The binder covered a surface of a bacterial DivIVA domain-containing protein made up of several helices and the edge of a beta sheet. An 81-residue minibinder, it laid its first strand along that edge and two helices across the adjoining face.

Target sequence: MESKLEHLIEKIKTDGIAEAQKSAAEIAKVAKKEADGIIKKAKADAEQIITDAGKEADKLKANAESALKQASRDTVLVTKEKLLKLFDAAFKKELGSTLSPEFVKELIVKIVDSWGRDKNLEVLVSDKDLKQLQDLVFAQGRAGLKDTVTIKVDKGISKGFRVGLKDNDVYYDFTDESIAEFLGEFLNPGIREILDRA

Starting binder: MKKLVLRLTPPSDFDPEDIDPELAKEYLEIIIEILEEMYERHTSSGFSEAFREAREELRELFDRFDSGDDFDFWPVIEEED

This is the structural model for those sequences.
């Protein structure tokens, strides 16, 4: 009777311990599964953060490179404009000293002789030079040129002259402004080439 | 009014037959004379070599204007605004 009771008590203990061990193993299995899920999510989040930071860095770099290229082009254009203005002013100064009333008179007389005295010519000059050029051109045995040569004011002229046939609407331009513009165009390709190499 | 001037690149509608070759050569001769005077007066200036080079190219254009060759410069007629 006591031997049967002792076996029953021992069986109850062993069954209770086995059930507790089974429950503990299940809790540990669920806890491990949850821990693995937390680690997986943390790794995925970290990878996303790194990927997003890389994309932002690439975008910032591309924007900075674009801005630098545009600033470089703008600087070259401003520098070119300033250099061309300086050359234009220098050419006009040299042309102004070259196109003296005496030299302009020599050119007008040469044109009259070349084009023929039977043609009616109109010469356009500045208001500052008008009187002196009339005196020079029609001086000393050339007074007869007044019959075929008319010298007039053109307010757009600083130095030099324009000349044409009186009934023609095309004038040959020998002004400081026109010639300086041509000389500036002559230099422009060379300046552009130098600046483009920089 | 219309003006005869020099240009590096003629406008796209430029027709060389619109310009009398003898009048173009007379225009170029006077421009060359102005550039020669500038060179002679300003041989020590910073731009005397540019004047010399422009003169040489205009003389080549003057000598060969009728040939139909391509040149860097052309006499063109422009409107005055």
């Amino acid at each position: 009777m006591e031997s049967k009771l002792e076996h029953l008590i021992e069986k109850i203990k062993t069954d209770g311990i086995a059930e507790a061990q089974k429950s503990a193993a299940e809790i540990a299995k669920v806890a491990k599964k949850e821990a693995d899920g937390i680690i997986k999510k943390a790794k995925a989040d970290a990878e996303q953060i790194i990927t997003d930071a890389g994309k932002e860095a690439d975008k910032l770099k591309a924007n900075a490179e674009s801005a630098l290229k545009q600033a470089s082009r703008d600087t070259v254009l401003v520098t070119k404009e300033k250099l061309l203005k300086l050359f234009d002013a220098a050419f006009k100064k040299e042309l102004g000293s070259t196109l003296s009333p005496e030299f302009v008179k020599e050119l007008i007389v040469k044109i009259v002789d070349s084009w023929g005295r039977d043609k009616n010519l109109e010469v356009l000059v500045s208001d500052k030079d008008l009187k002196q050029l009339q005196d020079l051109v029609f001086a000393q045995g050339r007074a007869g040129l007044k019959d075929t040569v008319t010298i007039k004011v053109d307010k757009g002229i600083s130095k030099g002259f324009r000349v044409g046939l009186k009934d023609n609407d095309v004038y040959y331009d020998f002004t400081d402004e026109s010639i300086a513009e041509f000389l500036g165009e002559f230099l422009n390709p060379g300046i552009r080439e130098i600046l483009d190499r920089a | 009014m219309k003006k005869l001037v020099l240009r590096l690149t003629p406008p796209s509608d430029f027709d060389p037959e619109d310009i009398d070759p003898e009048l173009a050569k007379e225009y170029l001769e006077i421009i060359i004379e102005i550039l020669e005077e500038m060179y002679e007066r300003h041989t020590s200036s910073g731009f005397s070599e540019a004047f010399r080079e422009a003169r040489e190219e205009l003389r080549e254009l003057f000598d060969r204007f009728d040939s139909g060759d391509d040149f860097d410069f052309w006499p063109v007629i422009e409107e005055e605004d």

All structures and effects described here were computed, and none was confirmed by experiment. Each variant was made from the working design, the best found up to that point, and compared with it. Substituted residues always belong to the binder, and the partners they touch to the target.

The first variant changed Ile34 to Thr in the first helix, where isoleucine packed against target Leu99, Leu107, Phe174 and Ile179. It was predicted to lose much of its affinity. No reliable pose emerged, probably because a hydroxyl is costly to bury among such nonpolar neighbors.

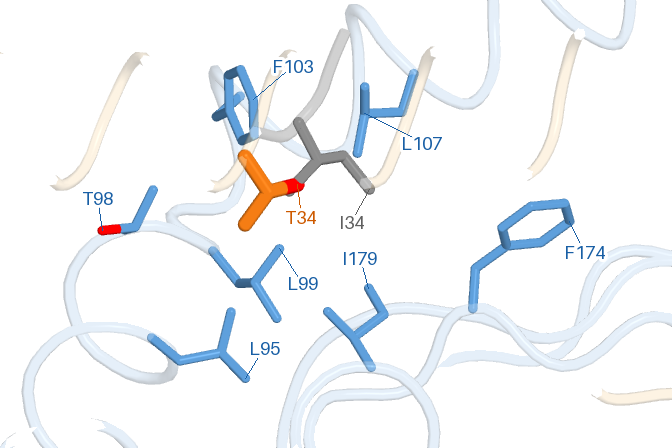
Ile34 to Thr near target Leu99, Leu107, Phe174 and Ile179, with the old side chain gray, the new one orange and target residues blue. Here and below, any dashes link polar atoms that lie close in one sampled model; the text follows the consensus of the predictions, so the two can differ.

Next came Lys3 to Arg, Ile31 to Trp and Phe73 to Tyr. Lys3 lay against target Asp173, Ile31 against Phe174 and Ile179, and Phe73 against Phe182 and Phe186. Relative to the working design, the trio was predicted to give a better binder. Arg3 formed a salt bridge with Asp173, the broad Trp31 ring also reached Phe182, and Tyr73 kept its partners. Either new contact could have helped, and all three substitutions were carried forward.

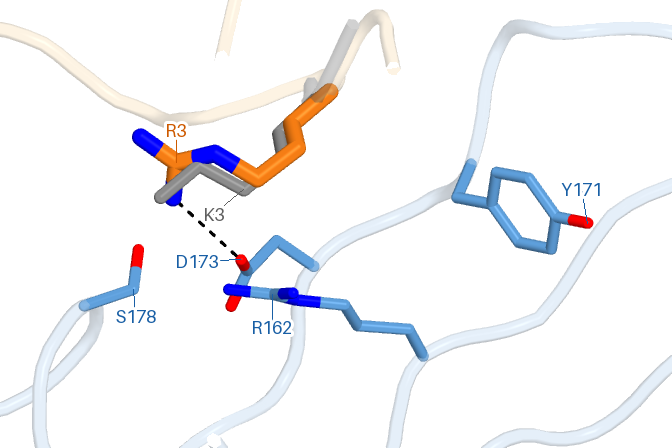
Lys3 to Arg, with target Arg162, Asp173 and Ser178.

Ile30 to Met was paired with Ala50 to Thr, in the second helix. Ile30 touched target Leu107, Ile111 and Phe174, and Ala50 touched Leu187. So modified, the binder fell sharply in computed affinity. Both new residues reached more partners, but Met30 left Leu107 and binder Ile34 lost two contacts, suggesting disturbed packing.

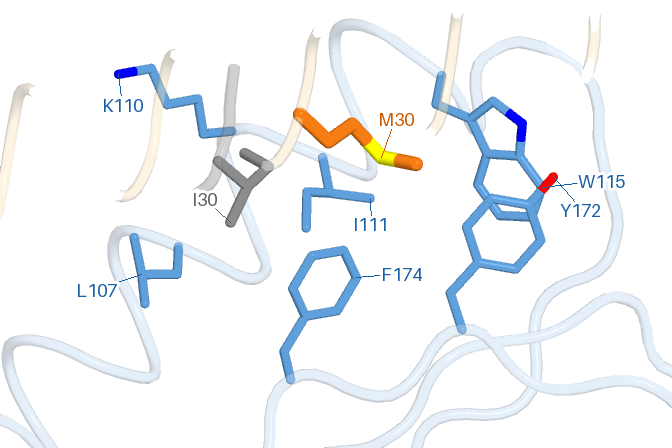
Ile30 to Met, with target Leu107, Ile111, Trp115 and Phe174.

Another variant combined Leu6 to Phe with Tyr27 to Met. Leu6 rested on target Phe182, while Tyr27 packed on Tyr172 and Phe174 and hydrogen-bonded to the Asp173 backbone. The pair made predicted binding weaker. Phe6 only grazed Phe182, and methionine, lacking a hydroxyl, could not keep the hydrogen bond; either loss may have mattered.

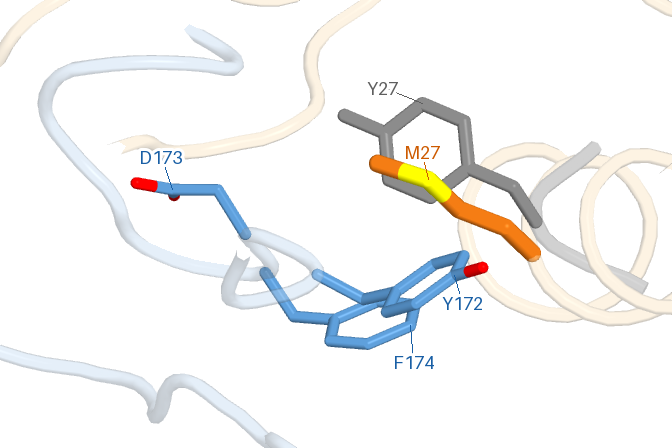
Tyr27 to Met, with target Tyr172, Asp173 and Phe174.

Ile30 to Met was then tried alone, again replacing the contact with target Leu107, Ile111 and Phe174. Modelled binding came out weaker than for the working design. Met30 traded Leu107 for Lys110, so compact, branched isoleucine probably fitted better than a flexible chain. The larger loss earlier suggested that Thr50 had added a penalty.

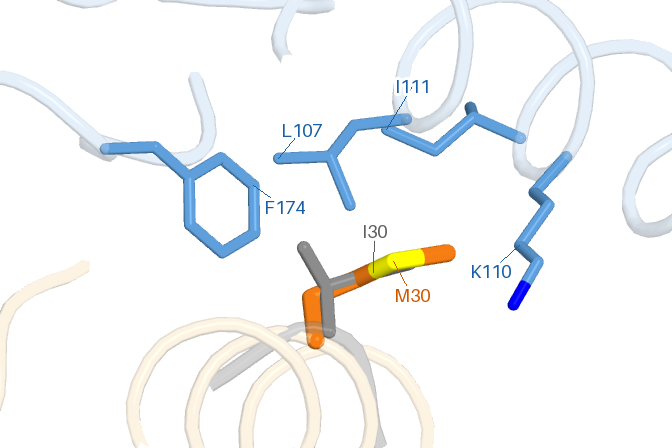
Ile30 to Met, with target Leu107, Lys110, Ile111 and Phe174.

Arg7 to Leu and Glu26 to Gln removed two charges. Arg7 formed a salt bridge with target Glu181, and Glu26 hydrogen-bonded to Trp115 and Tyr172. The combination was of interest because it impaired predicted binding. Leu7 found no stable partner and Gln26 kept only Trp115, so the lost polar links were the likely cause.

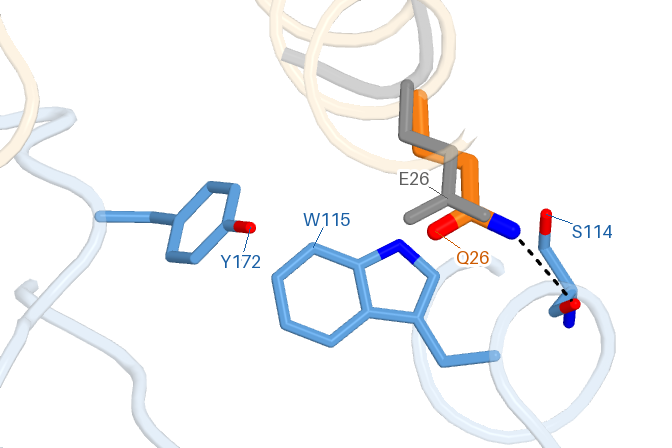
Glu26 to Gln, with target Ser114, Trp115 and Tyr172.

Lys2 to Met came with Trp31 to Leu. Lys2 paired through its backbone with target Asp169 and Tyr171, and Trp31 covered Phe174, Ile179 and Phe182. This variant was expected to lose affinity. Met2 kept the backbone bonds but no longer packed on Asp169, and Leu31 fell short of Phe182, consistent with a benefit from the larger ring.

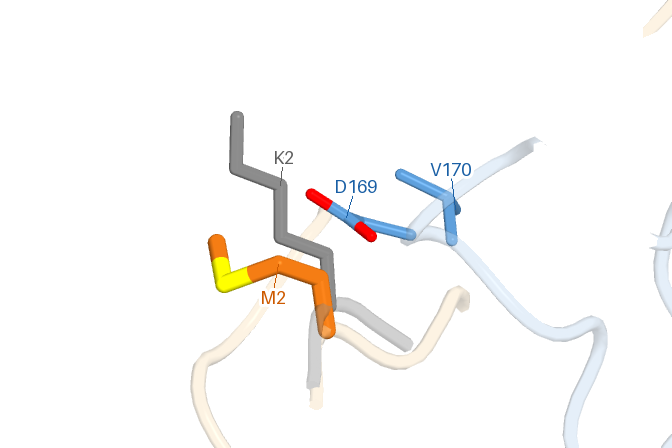
Lys2 to Met, with target Asp169 and Val170.

Arg3 to Lys and Leu4 to Ile altered the first strand, where Arg3 bridged to target Asp173 and the Leu4 backbone bonded to Tyr171 and Asp173. Against the working design, they were predicted to leave a far poorer binder. The strand slid by two residues, pairing Ile4 with Asp169 and Tyr171. Lys3 made no salt bridge, which may have contributed.

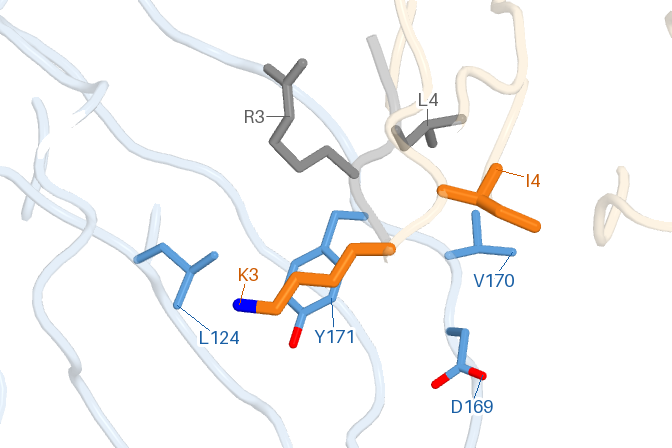
Leu4 to Ile and Arg3 to Lys, with target Asp169, Val170 and Tyr171, the old binder superimposed on the new pose.

Arg3 to Lys and Leu4 to Ile were repeated with Phe47 to His, in a loop where phenylalanine touched target Phe87, Ala90 and Phe91. Computed affinity fell below that of the working design, though less steeply. The binder shifted, Ile4 lost its backbone pairing, and His47 hydrogen-bonded to Glu94. That bond may have offset part of the cost, but the altered pose clouded the comparison.

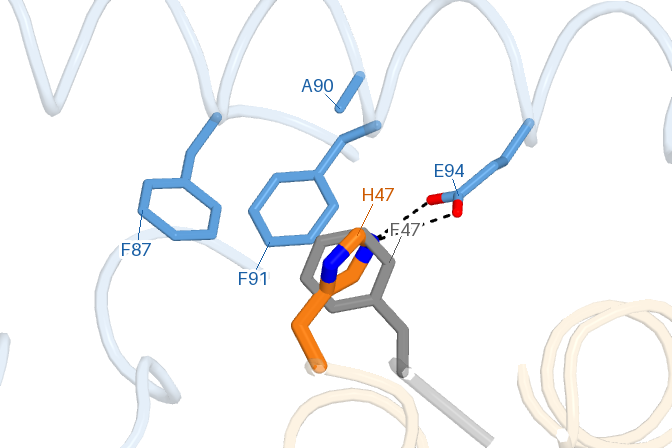
Phe47 to His, with target Phe87, Phe91 and Glu94.

Leu6 to Phe returned alongside Glu33 to Ala. Leu6 touched target Phe182, and Glu33 formed a salt bridge with Lys110. Together they made predicted binding much weaker. Phe6 still met Phe182, but Ala33 merely brushed Phe103 and Leu107. The missing charge pair was a plausible cause, although Phe6 had now appeared in two unfavorable variants.

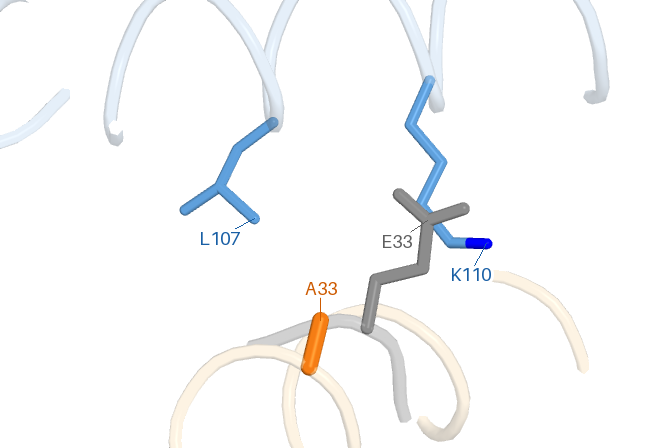
Glu33 to Ala, with target Leu107 and Lys110.

Leu4 to Ile, Leu8 to Phe and Tyr27 to Asn followed. Leu4 paired with the target strand, Leu8 touched Phe182, Glu185 and Phe186, and Tyr27 bonded to the Asp173 backbone. With these, modelled binding came out far weaker. Ile4 and Phe8 preserved the old contacts, whereas the short Asn27 lost the hydrogen bond, again hinting that tyrosine's reach mattered.

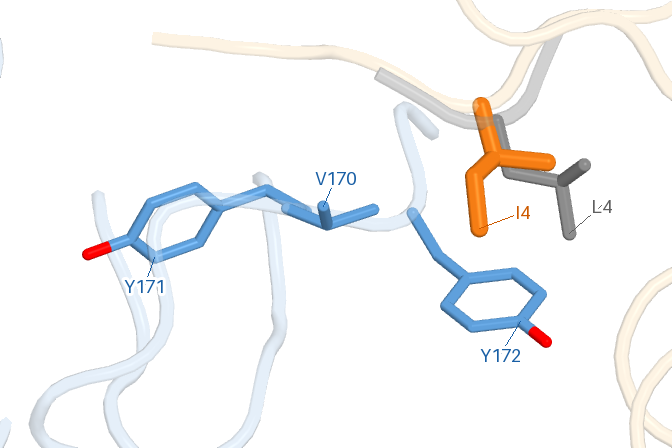
Leu4 to Ile, with target Val170, Tyr171 and Tyr172.

Arg3 to Ala, Arg7 to Glu and Phe47 to Tyr were made together. The arginines bridged to target Asp173 and Glu181, and Phe47 lay on Phe87, Ala90 and Phe91. The set proved instructive, severely impairing predicted binding. The pose shifted, and although Tyr47 bonded to the Phe87 backbone, both salt bridges vanished. Glu7 sat near Asp173 and Glu181, which probably repelled it.

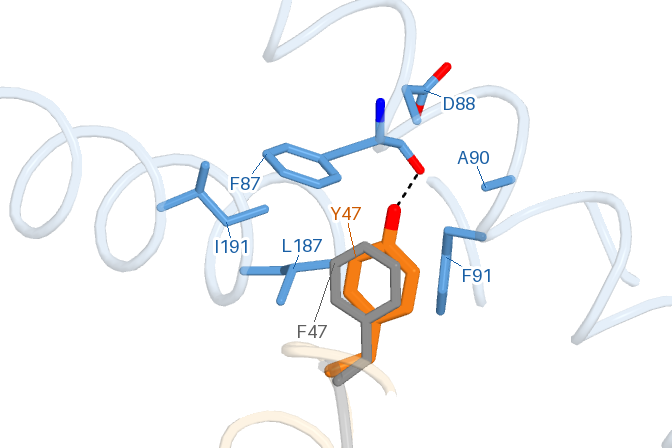
Phe47 to Tyr, with target Phe87, Ala90, Phe91 and Leu187.

Val5 to Ile added one carbon to a strand residue that touched target Asp173. The variant was predicted to lose a great deal of affinity. Ile5 also reached Arg162 and Tyr171, while a few contacts elsewhere disappeared, including that of binder Met1 with Arg162. These modest differences did not explain so large a drop.

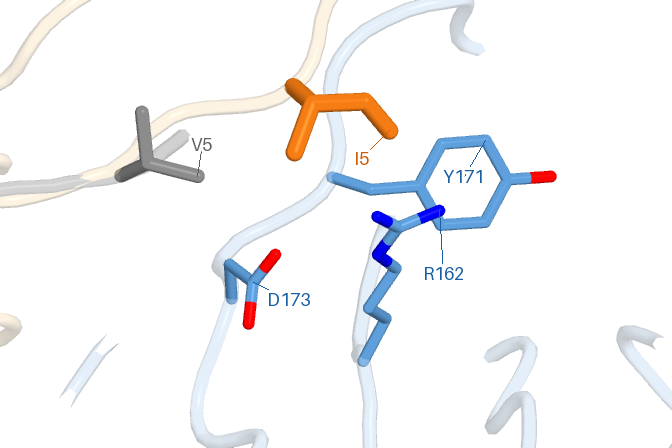
Val5 to Ile, with target Arg162, Tyr171 and Asp173, the old binder superimposed on the new pose.

Phe51 to Tyr added a hydroxyl to a second-helix ring that packed on target Phe91. Compared with the working design, it was predicted to leave a better binder. Tyr51 kept Phe91, reached Leu183 and hydrogen-bonded to Glu94. Tyrosine probably suited this border between nonpolar and acidic surface, and it was carried forward.

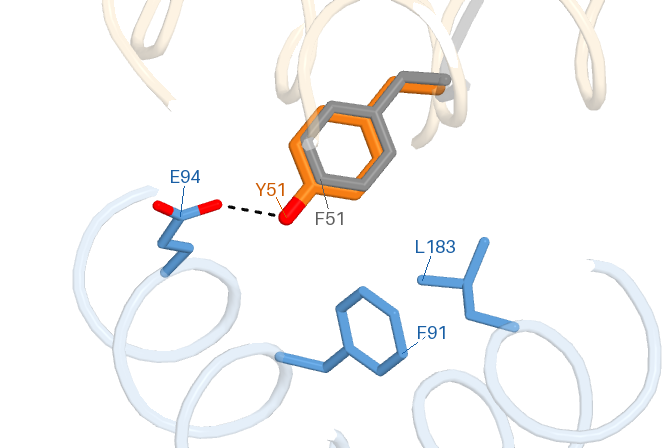
Phe51 to Tyr, with target Phe91, Glu94 and Leu183.

Ser45 to Ala removed a loop hydroxyl that also hydrogen-bonded to target Glu94. With this modification, computed affinity fell. Ala45 made no lasting contact, and binder His42 lost its bond to the Glu94 backbone, suggesting that serine had helped secure the loop.

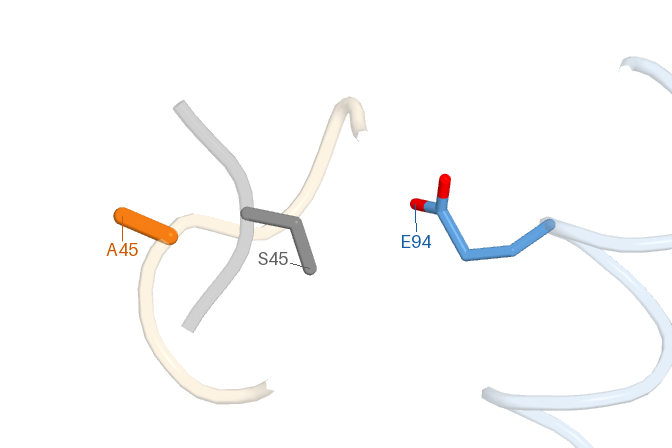
Ser45 to Ala, with target Glu94.

Arg7 to Ala, His42 to Lys and Leu58 to Arg came next. Arg7 bridged to target Glu181, His42 hydrogen-bonded to Glu94, Ser97 and Thr98, and Leu58 grazed Phe182. The three made predicted binding far weaker, and no dependable pose was found. Lost polar links or a charge beside Phe182 could have been responsible.

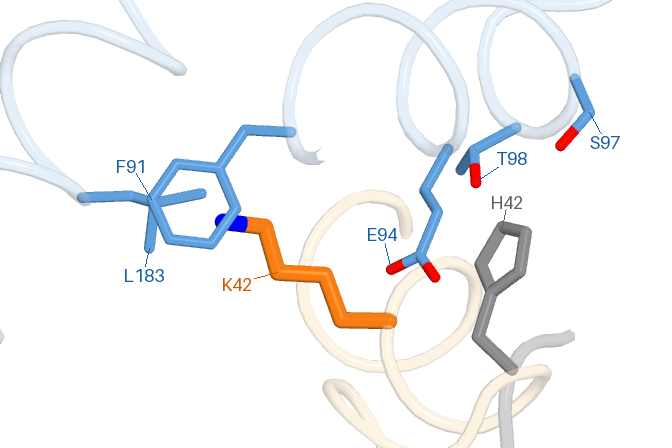
His42 to Lys, with target Glu94, Ser97 and Thr98, the variant superimposed on the earlier design's pose.

Val5 to Ile was revisited together with Ile34 to Val. Val5 touched target Asp173, and Ile34 packed on Leu99, Phe103, Leu107, Phe174 and Ile179. With both, modelled binding came out stronger than for the working design, and both were carried forward. The pose shifted and the strand slid by two residues, letting binder Arg3 bridge to target Asp154. Ile5 again reached Arg162 and Tyr171, while Val34 kept Leu107 and Phe174. Unlike the similarly sized threonine, valine was wholly nonpolar, and its smaller bulk may have let the helix resettle. Ile5 had been unfavorable earlier, so its effect apparently depended on Val34, Tyr51 or both.

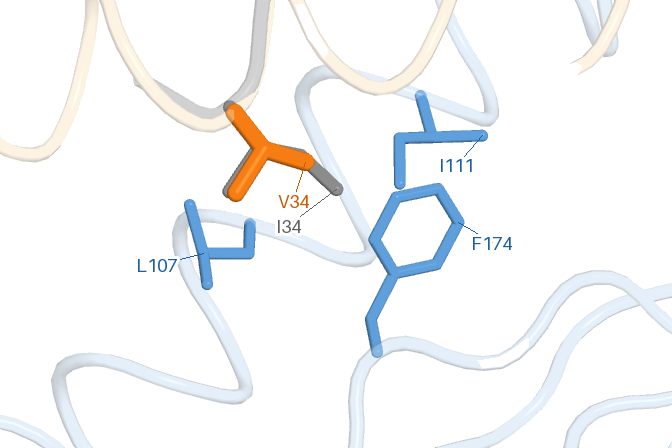
Ile34 to Val, with target Leu107, Ile111 and Phe174, the old binder superimposed on the new pose.

Leu4 to Phe, Glu33 to Met and Leu58 to Asn were then combined. Leu4 now paired with target Asp169 and Tyr171 and packed on Val170, Glu33 bonded to Ser114, and Leu58 touched Phe182. This variant was notable for greatly impairing predicted binding. It gave no trustworthy pose, so crowding at the strand, a lost hydrogen bond and a polar group beside Phe182 all remained possible causes.

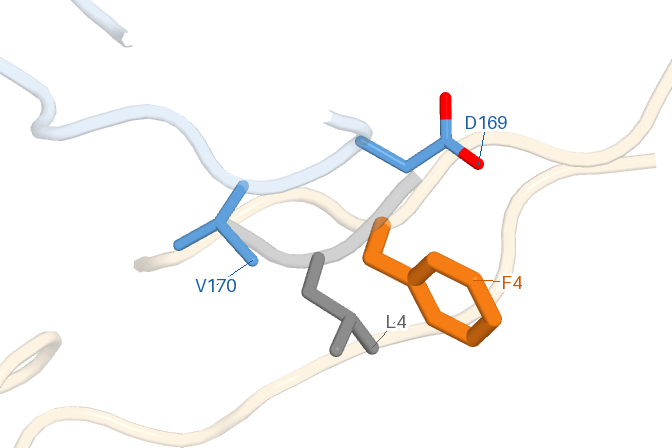
Leu4 to Phe, with target Asp169 and Val170, the variant superimposed on the earlier design's pose.

The best design overall carried Arg3, Ile5, Trp31, Val34, Tyr51 and Tyr73. It was predicted to bind far better than the starting binder, with a confidently modelled interface.

Final binder: MKRLILRLTPPSDFDPEDIDPELAKEYLEIWIEVLEEMYERHTSSGFSEAYREAREELRELFDRFDSGDDFDYWPVIEEED

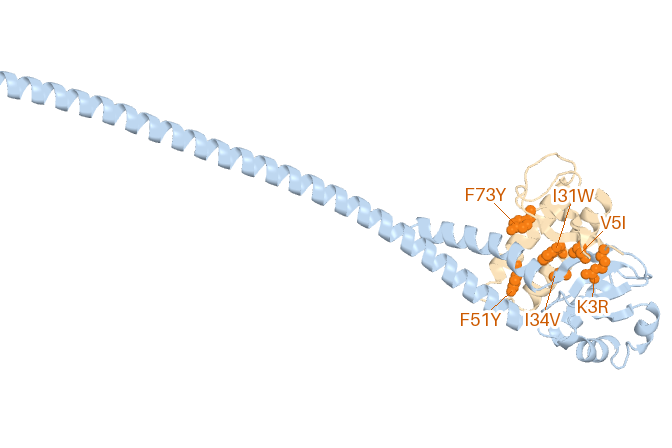
The final complex, with the target pale blue, the binder pale orange and side chains that differ from the start as orange spheres.

The predictions favored a binder that paired its strand with target Asp169, Tyr171 and Asp173, through leucines at positions 4 and 6 in the final pose. Arginines at binder positions 3 and 7 met the acidic Asp154, Asp173 and Glu181. The nonpolar face around target Leu107, Ile111, Phe174 and Phe182 was best served by Ile30, a large ring at 31, a small nonpolar residue at 34 (alongside Ile5) and Leu58. Binder Tyr27 supplied both packing and a bond to the target backbone, while Glu26 and Glu33 bonded around target Ser114 and Trp115. Binder Phe47 and Tyr51 covered target Phe91, although the bond from Tyr51 to Glu94 did not survive the change of pose.

The predictions disfavored threonine at binder position 34, methionine at 30 and alanine at 45. Less certainly, since these changes came in groups, they argued against removing either arginine, replacing Tyr27 or Glu33, altering Leu4 or Leu6, or making position 58 polar. Extra contacts alone did not guarantee a predicted gain, and a substitution was best judged in the design that would carry it.